Client: The target is a type II toxin-antitoxin system RelE family toxin from Deinococcus: MTGPQATGPYQVNLTPKAVEMLEAVTDRREREALLERIEALAADPELQGKALLGELRGHRSVRAVGQRYRIVYRVIRDEVVVLVIGVGRRREGNRRDVYAQIERLDADEREK

The starting antibody Fv, numbered sequentially along each chain, is: VH: EVQLLESGGGLVQPGGSLRLSCAASGFTLGTYTMNWVRQAPGKGLEWVSSISNIRGKIYYADSVKGRFTISRDNSKNTLYLQMNSLRAEDTAVYYCAGGNLNKNLIVWGQGTTVTVSS VL: DIQMTQSPSSLSASVGDRVTITCRSSQRIGYYLNWYQQKPGKAPKLLIFVASRLQSGVPSRFRGSGSETDFTLTISGLQPEDSATYYCQQAGGAPLTFGGGTKVEIK

Predicted complex (target, then binder):
Amino acid sequence: MTGPQATGPYQVNLTPKAVEMLEAVTDRREREALLERIEALAADPELQGKALLGELRGHRSVRAVGQRYRIVYRVIRDEVVVLVIGVGRRREGNRRDVYAQIERLDADEREK
Amino acid sequence: EVQLLESGGGLVQPGGSLRLSCAASGFTLGTYTMNWVRQAPGKGLEWVSSISNIRGKIYYADSVKGRFTISRDNSKNTLYLQMNSLRAEDTAVYYCAGGNLNKNLIVWGQGTTVTVSS
Amino acid sequence: DIQMTQSPSSLSASVGDRVTITCRSSQRIGYYLNWYQQKPGKAPKLLIFVASRLQSGVPSRFRGSGSETDFTLTISGLQPEDSATYYCQQAGGAPLTFGGGTKVEIK
Repeated sequence: MTGPQATGPYQVNLTPKAVEMLEAVTDRREREALLERIEALAADPELQGKALLGELRGHRSVRAVGQRYRIVYRVIRDEVVVLVIGVGRRREGNRRDVYAQIERLDADEREK
Repeated sequence: EVQLLESGGGLVQPGGSLRLSCAASGFTLGTYTMNWVRQAPGKGLEWVSSISNIRGKIYYADSVKGRFTISRDNSKNTLYLQMNSLRAEDTAVYYCAGGNLNKNLIVWGQGTTVTVSS
Repeated sequence: DIQMTQSPSSLSASVGDRVTITCRSSQRIGYYLNWYQQKPGKAPKLLIFVASRLQSGVPSRFRGSGSETDFTLTISGLQPEDSATYYCQQAGGAPLTFGGGTKVEIK
């Protein structure tokens, strides 16, 4: 039984908003850890994290930096691309919560 | 539509200076680590310089270090290469190229020609 | 710097042929090797990334293989539009370095 088709890693791309969110992480060690976790999405990205529901359906999320952060991404199989949509702390019920921030993005911000 | 367009090339004497520009349209320049790659006439591709998309870390090839300066202006969505103390061996077509986190150069401009000749 | 040795430097082949281009790195680079196609007067275009994955829109007649130090680009069923120069590029270490190129001509 051969494993999944992950012959070579996915390209890992960031949206402009995801870059802004990463720039907002001022602690260098946290930012480096986030970048390392993002780079790891190149390998079998659909086997990592969890699928999101509701407003963020079609996206996936992984935990990072001691479970305090979430990295939200999409897998675009046809293009062999992981597109990172956003990065931020999980703060349920807070406007600064990463999922709440991403839910407020428009379609262009989520796809480009 | 994602596009990069270089400009600023020309004919210059040895020891002279030029400033190349690379205008991005259809995307925000900070989406990619930006690179300058050159190609001398009839020769292969040579990486020249990069500026990373996160925190703007800058790298140069040894052959240009101290003479070339890469920069970007986010308000103009434009990448620059200031080239000083030009030498005959800097003669090339200069491309700007956007690289992802895997260092795949996925977006390229059309190139601008620099000729350094007496 | 990681040196990339590409061979042959040029080749001539007929439509329908299989052609093979090799690229060797001076150090182990895992799978982090890209292939580009460049037509005269045009910018390079990414064909293959991470040794074997086709970029979107690239015909299936192109195939990449190999790892570590030895890599191959194969064109099966060469077409007239494949007349171009092909470059490998390593992404396993800094700085990025390219092979010397392989010019493919149609007889």

Consultant: All structures and changes in binding here are predictions, not measurements.

Client: What does heavy Asn102Ser + heavy Asn104Asp + light Ser56Ala do? Asn102, in CDR-H3, hydrogen-bonds to the backbone of target Tyr10 and Val12. Asn104 grazes target Gln11, and Ser56 has no steady partner.

Consultant: It is predicted to be very damaging, with no reliable pose. Serine may be too short to reach that backbone, though the mutations cannot be judged separately.

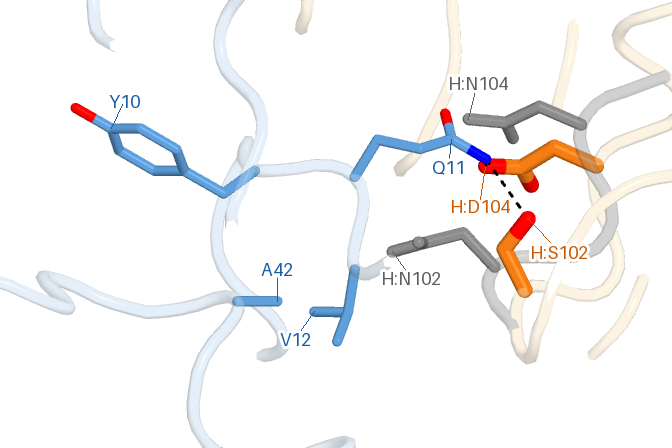
Heavy Asn102Ser + heavy Asn104Asp near target Tyr10, Gln11 and Val12, with old side chains gray, new ones orange and target residues blue. Here and below, any dashes link polar atoms that lie close in one sampled model; the text goes by what most predictions agree on, which may be fewer bonds.

Client: And heavy Arg55Phe + heavy Asn100Gln + light Phe49Asn? Arg55 makes a backbone hydrogen bond to target Glu23 and lies against target Arg31, a like charge. Asn100 bonds to target Gln11 and Asn13, while Phe49, in the framework, covers target Gln11 and Val80.

Consultant: A predicted loss, and the placement is uncertain. Removing the ring from Val80 may cost more than relieving charge repulsion saves.

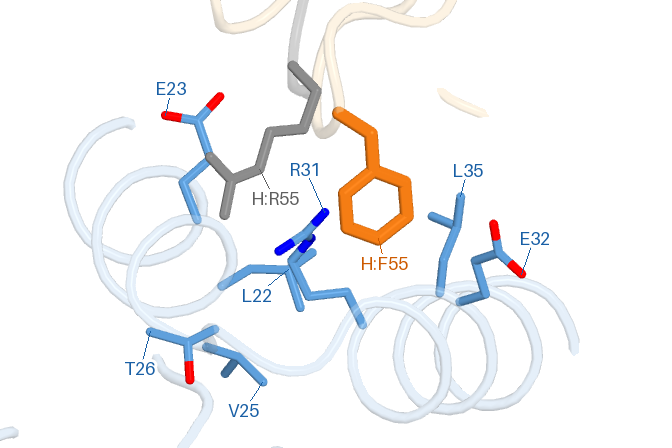
Heavy Arg55Phe near target Glu23 and Arg31.

Client: What about heavy Arg55Tyr + heavy Leu101Pro + heavy Ile106Phe? Leu101 contacts target Val12 and Leu14, bonding backbone to backbone with Val12. Ile106 skims target Gln11 and Asn13.

Consultant: The predicted loss is large, with no trustworthy pose. Proline lacks a backbone NH and restricts loop shape, so it may disturb CDR-H3.

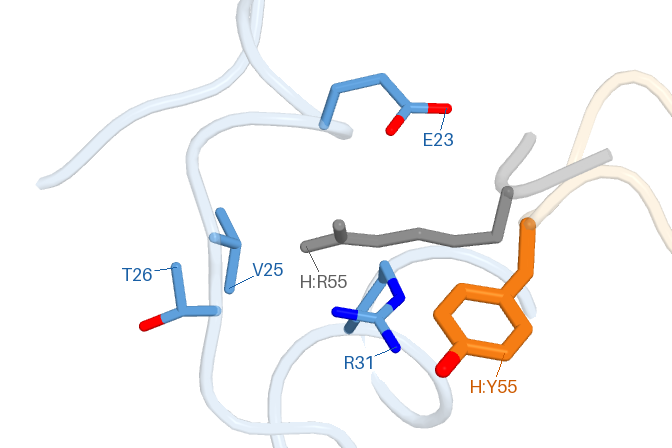
Heavy Arg55Tyr, laid onto the earlier pose, near target Glu23 and Arg31.

Client: Take heavy Ile54Val + heavy Arg55Trp + heavy Leu101Trp. Ile54, in CDR-H2, rests on target Val19, Leu22, Arg31 and Leu35.

Consultant: This is predicted to be tolerated, about level with the start, which remains the best design so far. Valine keeps only Val19 and Leu22. Trp55 covers target Leu22, Glu23, Arg31 and Leu35 and bonds to the backbone of target Leu22 and Val25. Trp101 extends to target Leu35, Ile38 and Glu39. Large rings evidently fit, but the extra contact brings no net predicted gain.

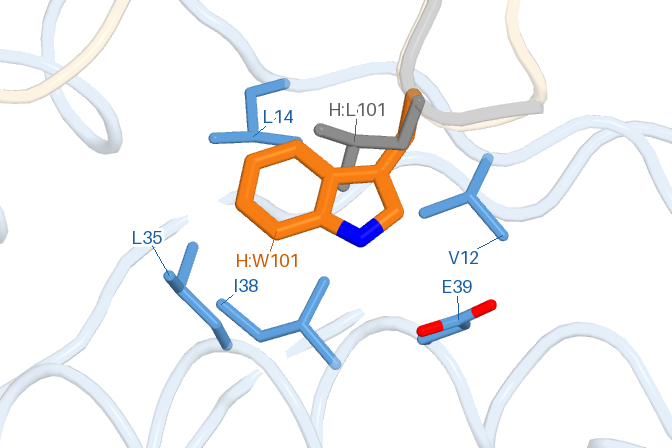
Heavy Leu101Trp among target Val12, Leu14, Leu35, Ile38 and Glu39.

Client: How about heavy Ile54Phe + light Val50Pro + light Arg53Lys? Val50 lies on target Pro9. Arg53 bonds to the backbone of target Thr7 and touches target Gly8 and Val80.

Consultant: It is predicted to be damaging and has no dependable pose. Phenylalanine could crowd the target's helices, or proline could distort CDR-L2.

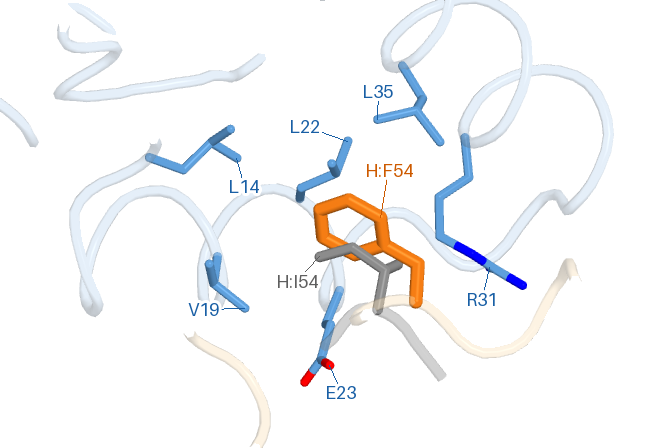
Heavy Ile54Phe near target Val19, Leu22, Arg31 and Leu35.

Client: And heavy Gly30Ser + heavy Arg55Lys + heavy Asn102Gln + heavy Ile106Gln? Gly30 only brushes target Val19, and the others still sit by target Arg31 and the Tyr10 to Asn13 stretch.

Consultant: A large predicted gain makes this the best design so far. Gln106 hydrogen-bonds to target Gln11 and Asn13, and Gln102 keeps its backbone bonds while adding packing against target Val12. Ser30 and Lys55 behave like their predecessors. Heavy Asn100 loses its bond to Gln11, and heavy Leu101 lets go of Val12. Amides suit this polar strand, so the glutamines plausibly help, though neither is tested alone.

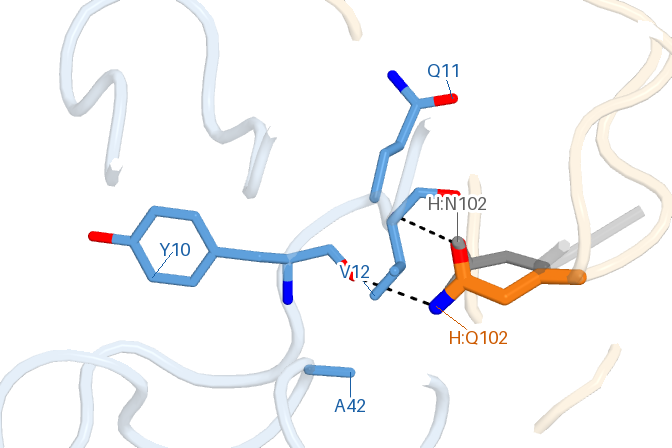
Heavy Asn102Gln beside target Tyr10, Gln11 and Val12.

Client: From that design, what does light Ser56Gly do? The serine now just reaches target Glu79.

Consultant: It is predicted to be damaging. Glycine has no steady contact, light Gln55 loses its bond to target Gln11, and heavy Thr28 leaves target Pro16. Light Tyr31 and Arg53 pick up target Pro9 and Ala6, respectively. A more flexible loop may let the interface shift.

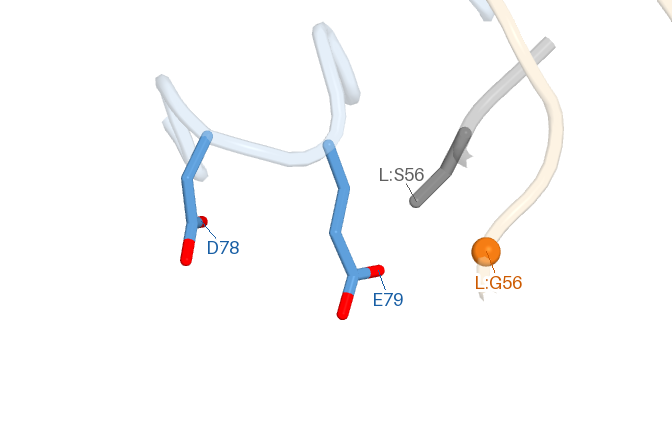
Light Ser56Gly near target Asp78 and Glu79.

Client: Consider heavy Thr28Ser + heavy Lys55Asn + light Val50Met + light Ser56Thr. Thr28 sits on target Pro16, Lys55 on target Arg31, Val50 on target Pro9, and Ser56 near target Glu79.

Consultant: A large predicted loss, without a credible pose. Altered packing against either proline could contribute.

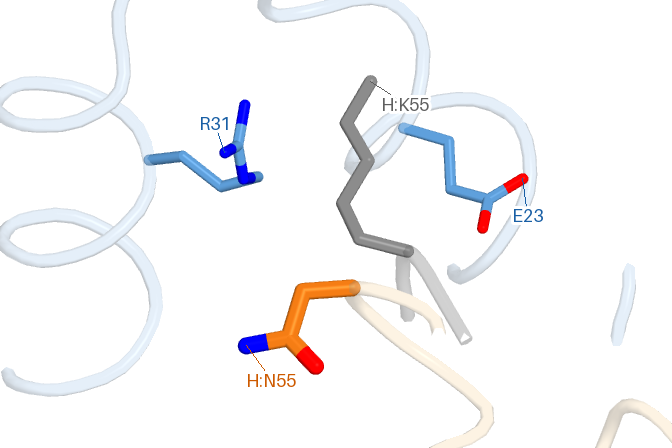
Heavy Lys55Asn, laid onto the earlier pose, near target Glu23 and Arg31.

Client: What of heavy Lys55Tyr + heavy Gln106Leu + light Phe49Met? Lys55 and Gln106 hold the contacts just described, and Phe49 covers target Tyr10, Gln11 and Val80.

Consultant: That is predicted to be severely damaging, leaving the pose unresolved. Leucine cannot replace glutamine's hydrogen bonds to target Gln11 and Asn13, and methionine lacks the flat ring. Either may matter.

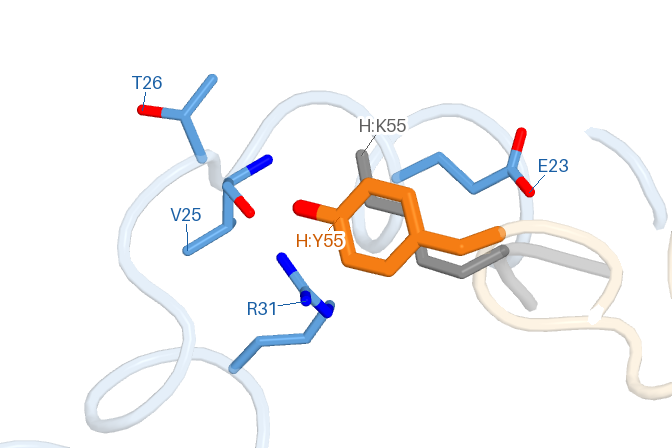
Heavy Lys55Tyr, laid onto the earlier pose, near target Glu23 and Arg31.

Client: And heavy Tyr32Ser + heavy Asn53Glu + light Phe49Leu + light Ser56Asn? Tyr32 grazes target Lys112, and Asn53 target Val19 and Glu23. Phe49 and Ser56 sit as before.

Consultant: The predicted loss is large, and no convincing pose emerges. Besides the missing ring at light 49, a new glutamate near target Glu23 might be repelled.

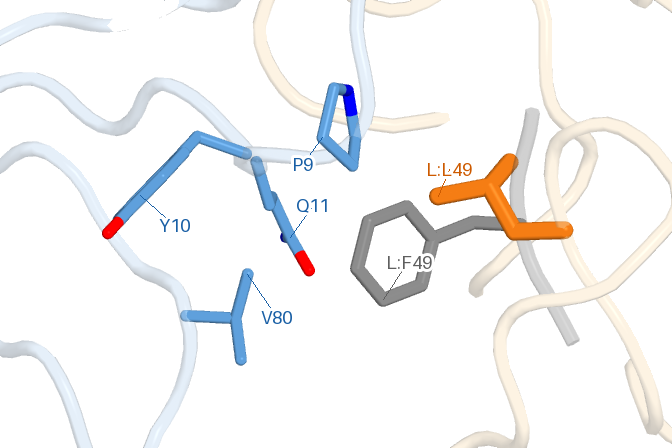
Light Phe49Leu beside target Tyr10, Gln11 and Val80.

Client: How does heavy Thr28Val + heavy Asn53Ala + heavy Ile54Arg + light Gln55Arg fare? Thr28 and Asn53 are placed as before, Ile54 now contacts target Leu22 and Leu35, and Gln55 bonds to target Gln11.

Consultant: It is predicted to be very damaging, with no settled placement. Arginine at heavy 54 would bring charge to a hydrophobic patch near target Arg31, a likely mismatch.

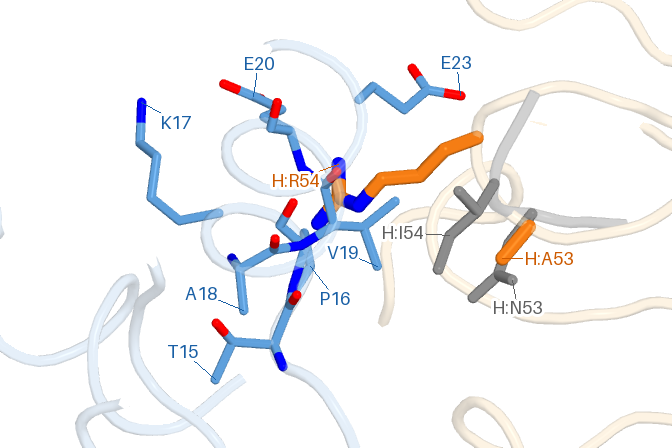
Heavy Ile54Arg + heavy Asn53Ala, laid onto the earlier pose, near target Val19, Glu20 and Glu23.

Client: What about heavy Ser30Gly + heavy Asn53Met + heavy Asn104Gln? Ser30 and Asn53 skim target Val19, and Asn104 now bonds to target Gln11.

Consultant: This is predicted to be advantageous and becomes the best design so far. Met53 lightly touches target Leu14, Val19 and Glu23, and heavy Thr31 gains packing on target Pro16. The restored Gly30 still brushes Val19, while Gln104 gives up the hydrogen bond. Methionine may suit this partly hydrophobic edge, but such faint contacts explain little.

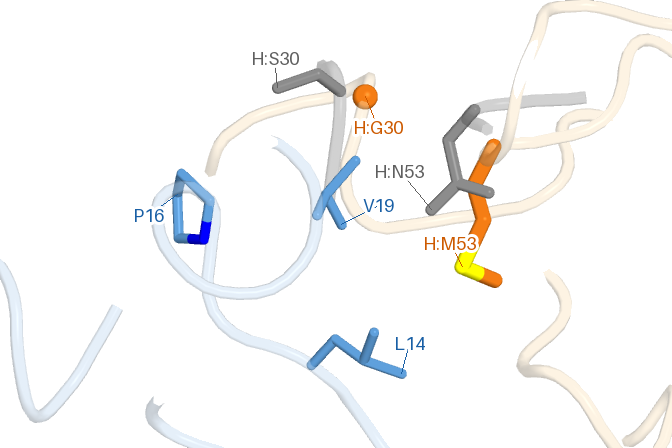
Heavy Asn53Met + heavy Ser30Gly near target Leu14, Pro16 and Val19.

Client: Building on that, heavy Thr28Ile + heavy Thr31Ile + heavy Leu101Val + light Gln55Ile? Both threonines contact target Pro16, Leu101 lies among target Leu14, Leu35, Ile38 and Glu39, and Gln55 bonds to target Gln11.

Consultant: A large predicted loss, with the pose in doubt. Valine may underfill that pocket, and isoleucine's side chain cannot hydrogen-bond to Gln11.

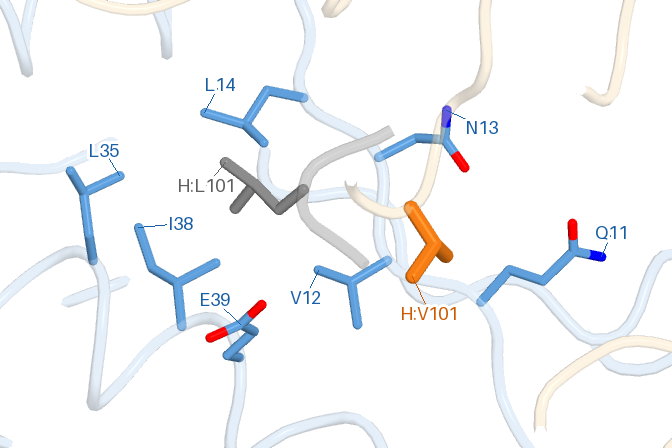
Heavy Leu101Val, laid onto the earlier pose, near target Leu14, Leu35 and Ile38.

Client: And heavy Ile54Tyr + heavy Leu101Phe + light Phe49Met + light Arg53Thr? Ile54 currently rests on target Val19 and Leu22, and Arg53 on target Val80. Leu101 and Phe49 keep their partners.

Consultant: It is predicted to be strongly damaging and yields no reliable pose. Since tryptophan fits at heavy 101, bulk there is a weak explanation. Crowding at heavy 54 or the light-chain mutations seem likelier.

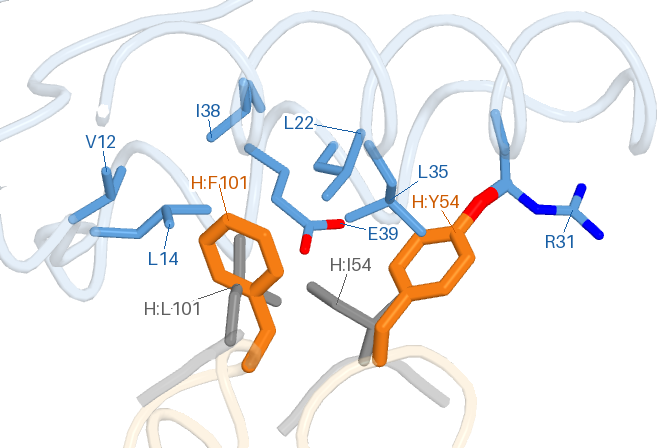
Heavy Leu101Phe + heavy Ile54Tyr near target Leu14, Leu22, Leu35 and Ile38.

Client: What does light Val50Ile do alone? The valine lies against target Pro9.

Consultant: The predicted loss is large. Isoleucine still touches Pro9, so the contacts do not explain it. Perhaps there is little room for an extra carbon.

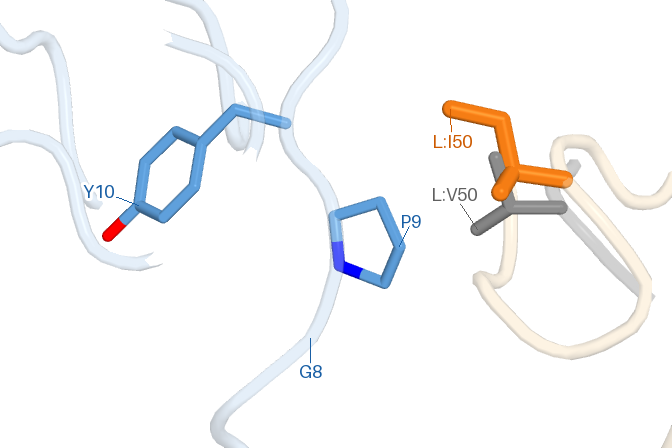
Light Val50Ile beside target Gly8, Pro9 and Tyr10.

Client: How about heavy Gly30Asp + light Tyr31Trp + light Phe49Ile? Gly30 brushes target Val19, Tyr31 has no steady partner, and Phe49 covers target Tyr10, Gln11 and Val80.

Consultant: That is predicted to be highly damaging, with no dependable placement. Losing the ring at light 49 is again a suspect, as is charge beside Val19.

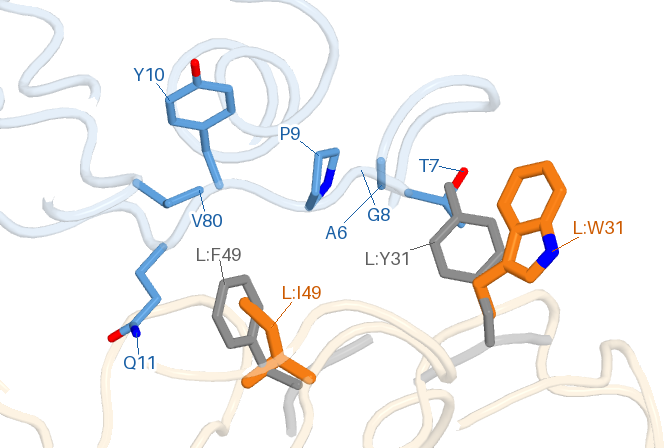
Light Phe49Ile + light Tyr31Trp near target Pro9, Tyr10, Gln11 and Val80.

Client: And light Tyr32Lys? This CDR-L1 tyrosine makes no steady contact with the target.

Consultant: A predicted gain, and the mutation is kept. Lysine makes no steady contact either, so the interface offers no direct explanation.

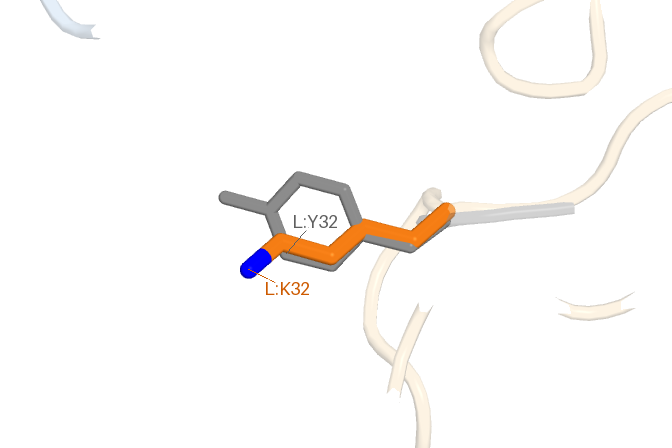
Light Tyr32Lys, with no target residue close enough to draw.

Client: Which design is best overall?

Consultant: That one, a large predicted gain over the start with a confidently modelled interface. It carries heavy Asn53Met + Arg55Lys + Asn102Gln + Asn104Gln + Ile106Gln and light Tyr32Lys: VH: EVQLLESGGGLVQPGGSLRLSCAASGFTLGTYTMNWVRQAPGKGLEWVSSISMIKGKIYYADSVKGRFTISRDNSKNTLYLQMNSLRAEDTAVYYCAGGNLQKQLQVWGQGTTVTVSS VL: DIQMTQSPSSLSASVGDRVTITCRSSQRIGYKLNWYQQKPGKAPKLLIFVASRLQSGVPSRFRGSGSETDFTLTISGLQPEDSATYYCQQAGGAPLTFGGGTKVEIK

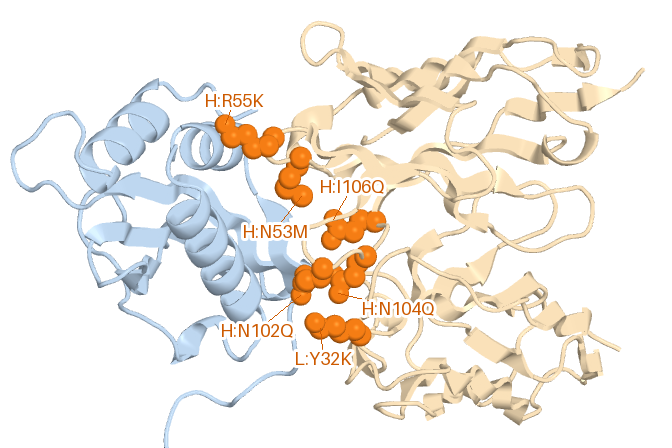
The final complex, with the target pale blue, the binder pale orange and side chains differing from the start as orange spheres.

Client: What does this target want from a binder?

Consultant: The predictions favor amides along target Tyr10 to Asn13. Heavy Asn100 and Gln102 bond to its backbone, and heavy Gln106 and light Gln55 to its side chains. They also favor aliphatic packing, with heavy Leu101 against target Leu14, Leu35 and Ile38, and heavy Ile54 against target Val19 and Leu22. Heavy Lys55 is accommodated despite neighboring target Arg31, and heavy Thr28 and Thr31 cover target Pro16. On the light chain, the predictions favor keeping the Phe49 ring over target Tyr10, Gln11 and Val80, with compact Val50 and backbone-bonding Arg53 at target Pro9.

The clearest mutations to avoid are light Val50Ile and light Ser56Gly, each a predicted loss by itself. Replacing light Phe49 or Gln55, or putting a ring or charge at heavy 54, also accompanies predicted losses, but always alongside other mutations, so those warnings are less certain.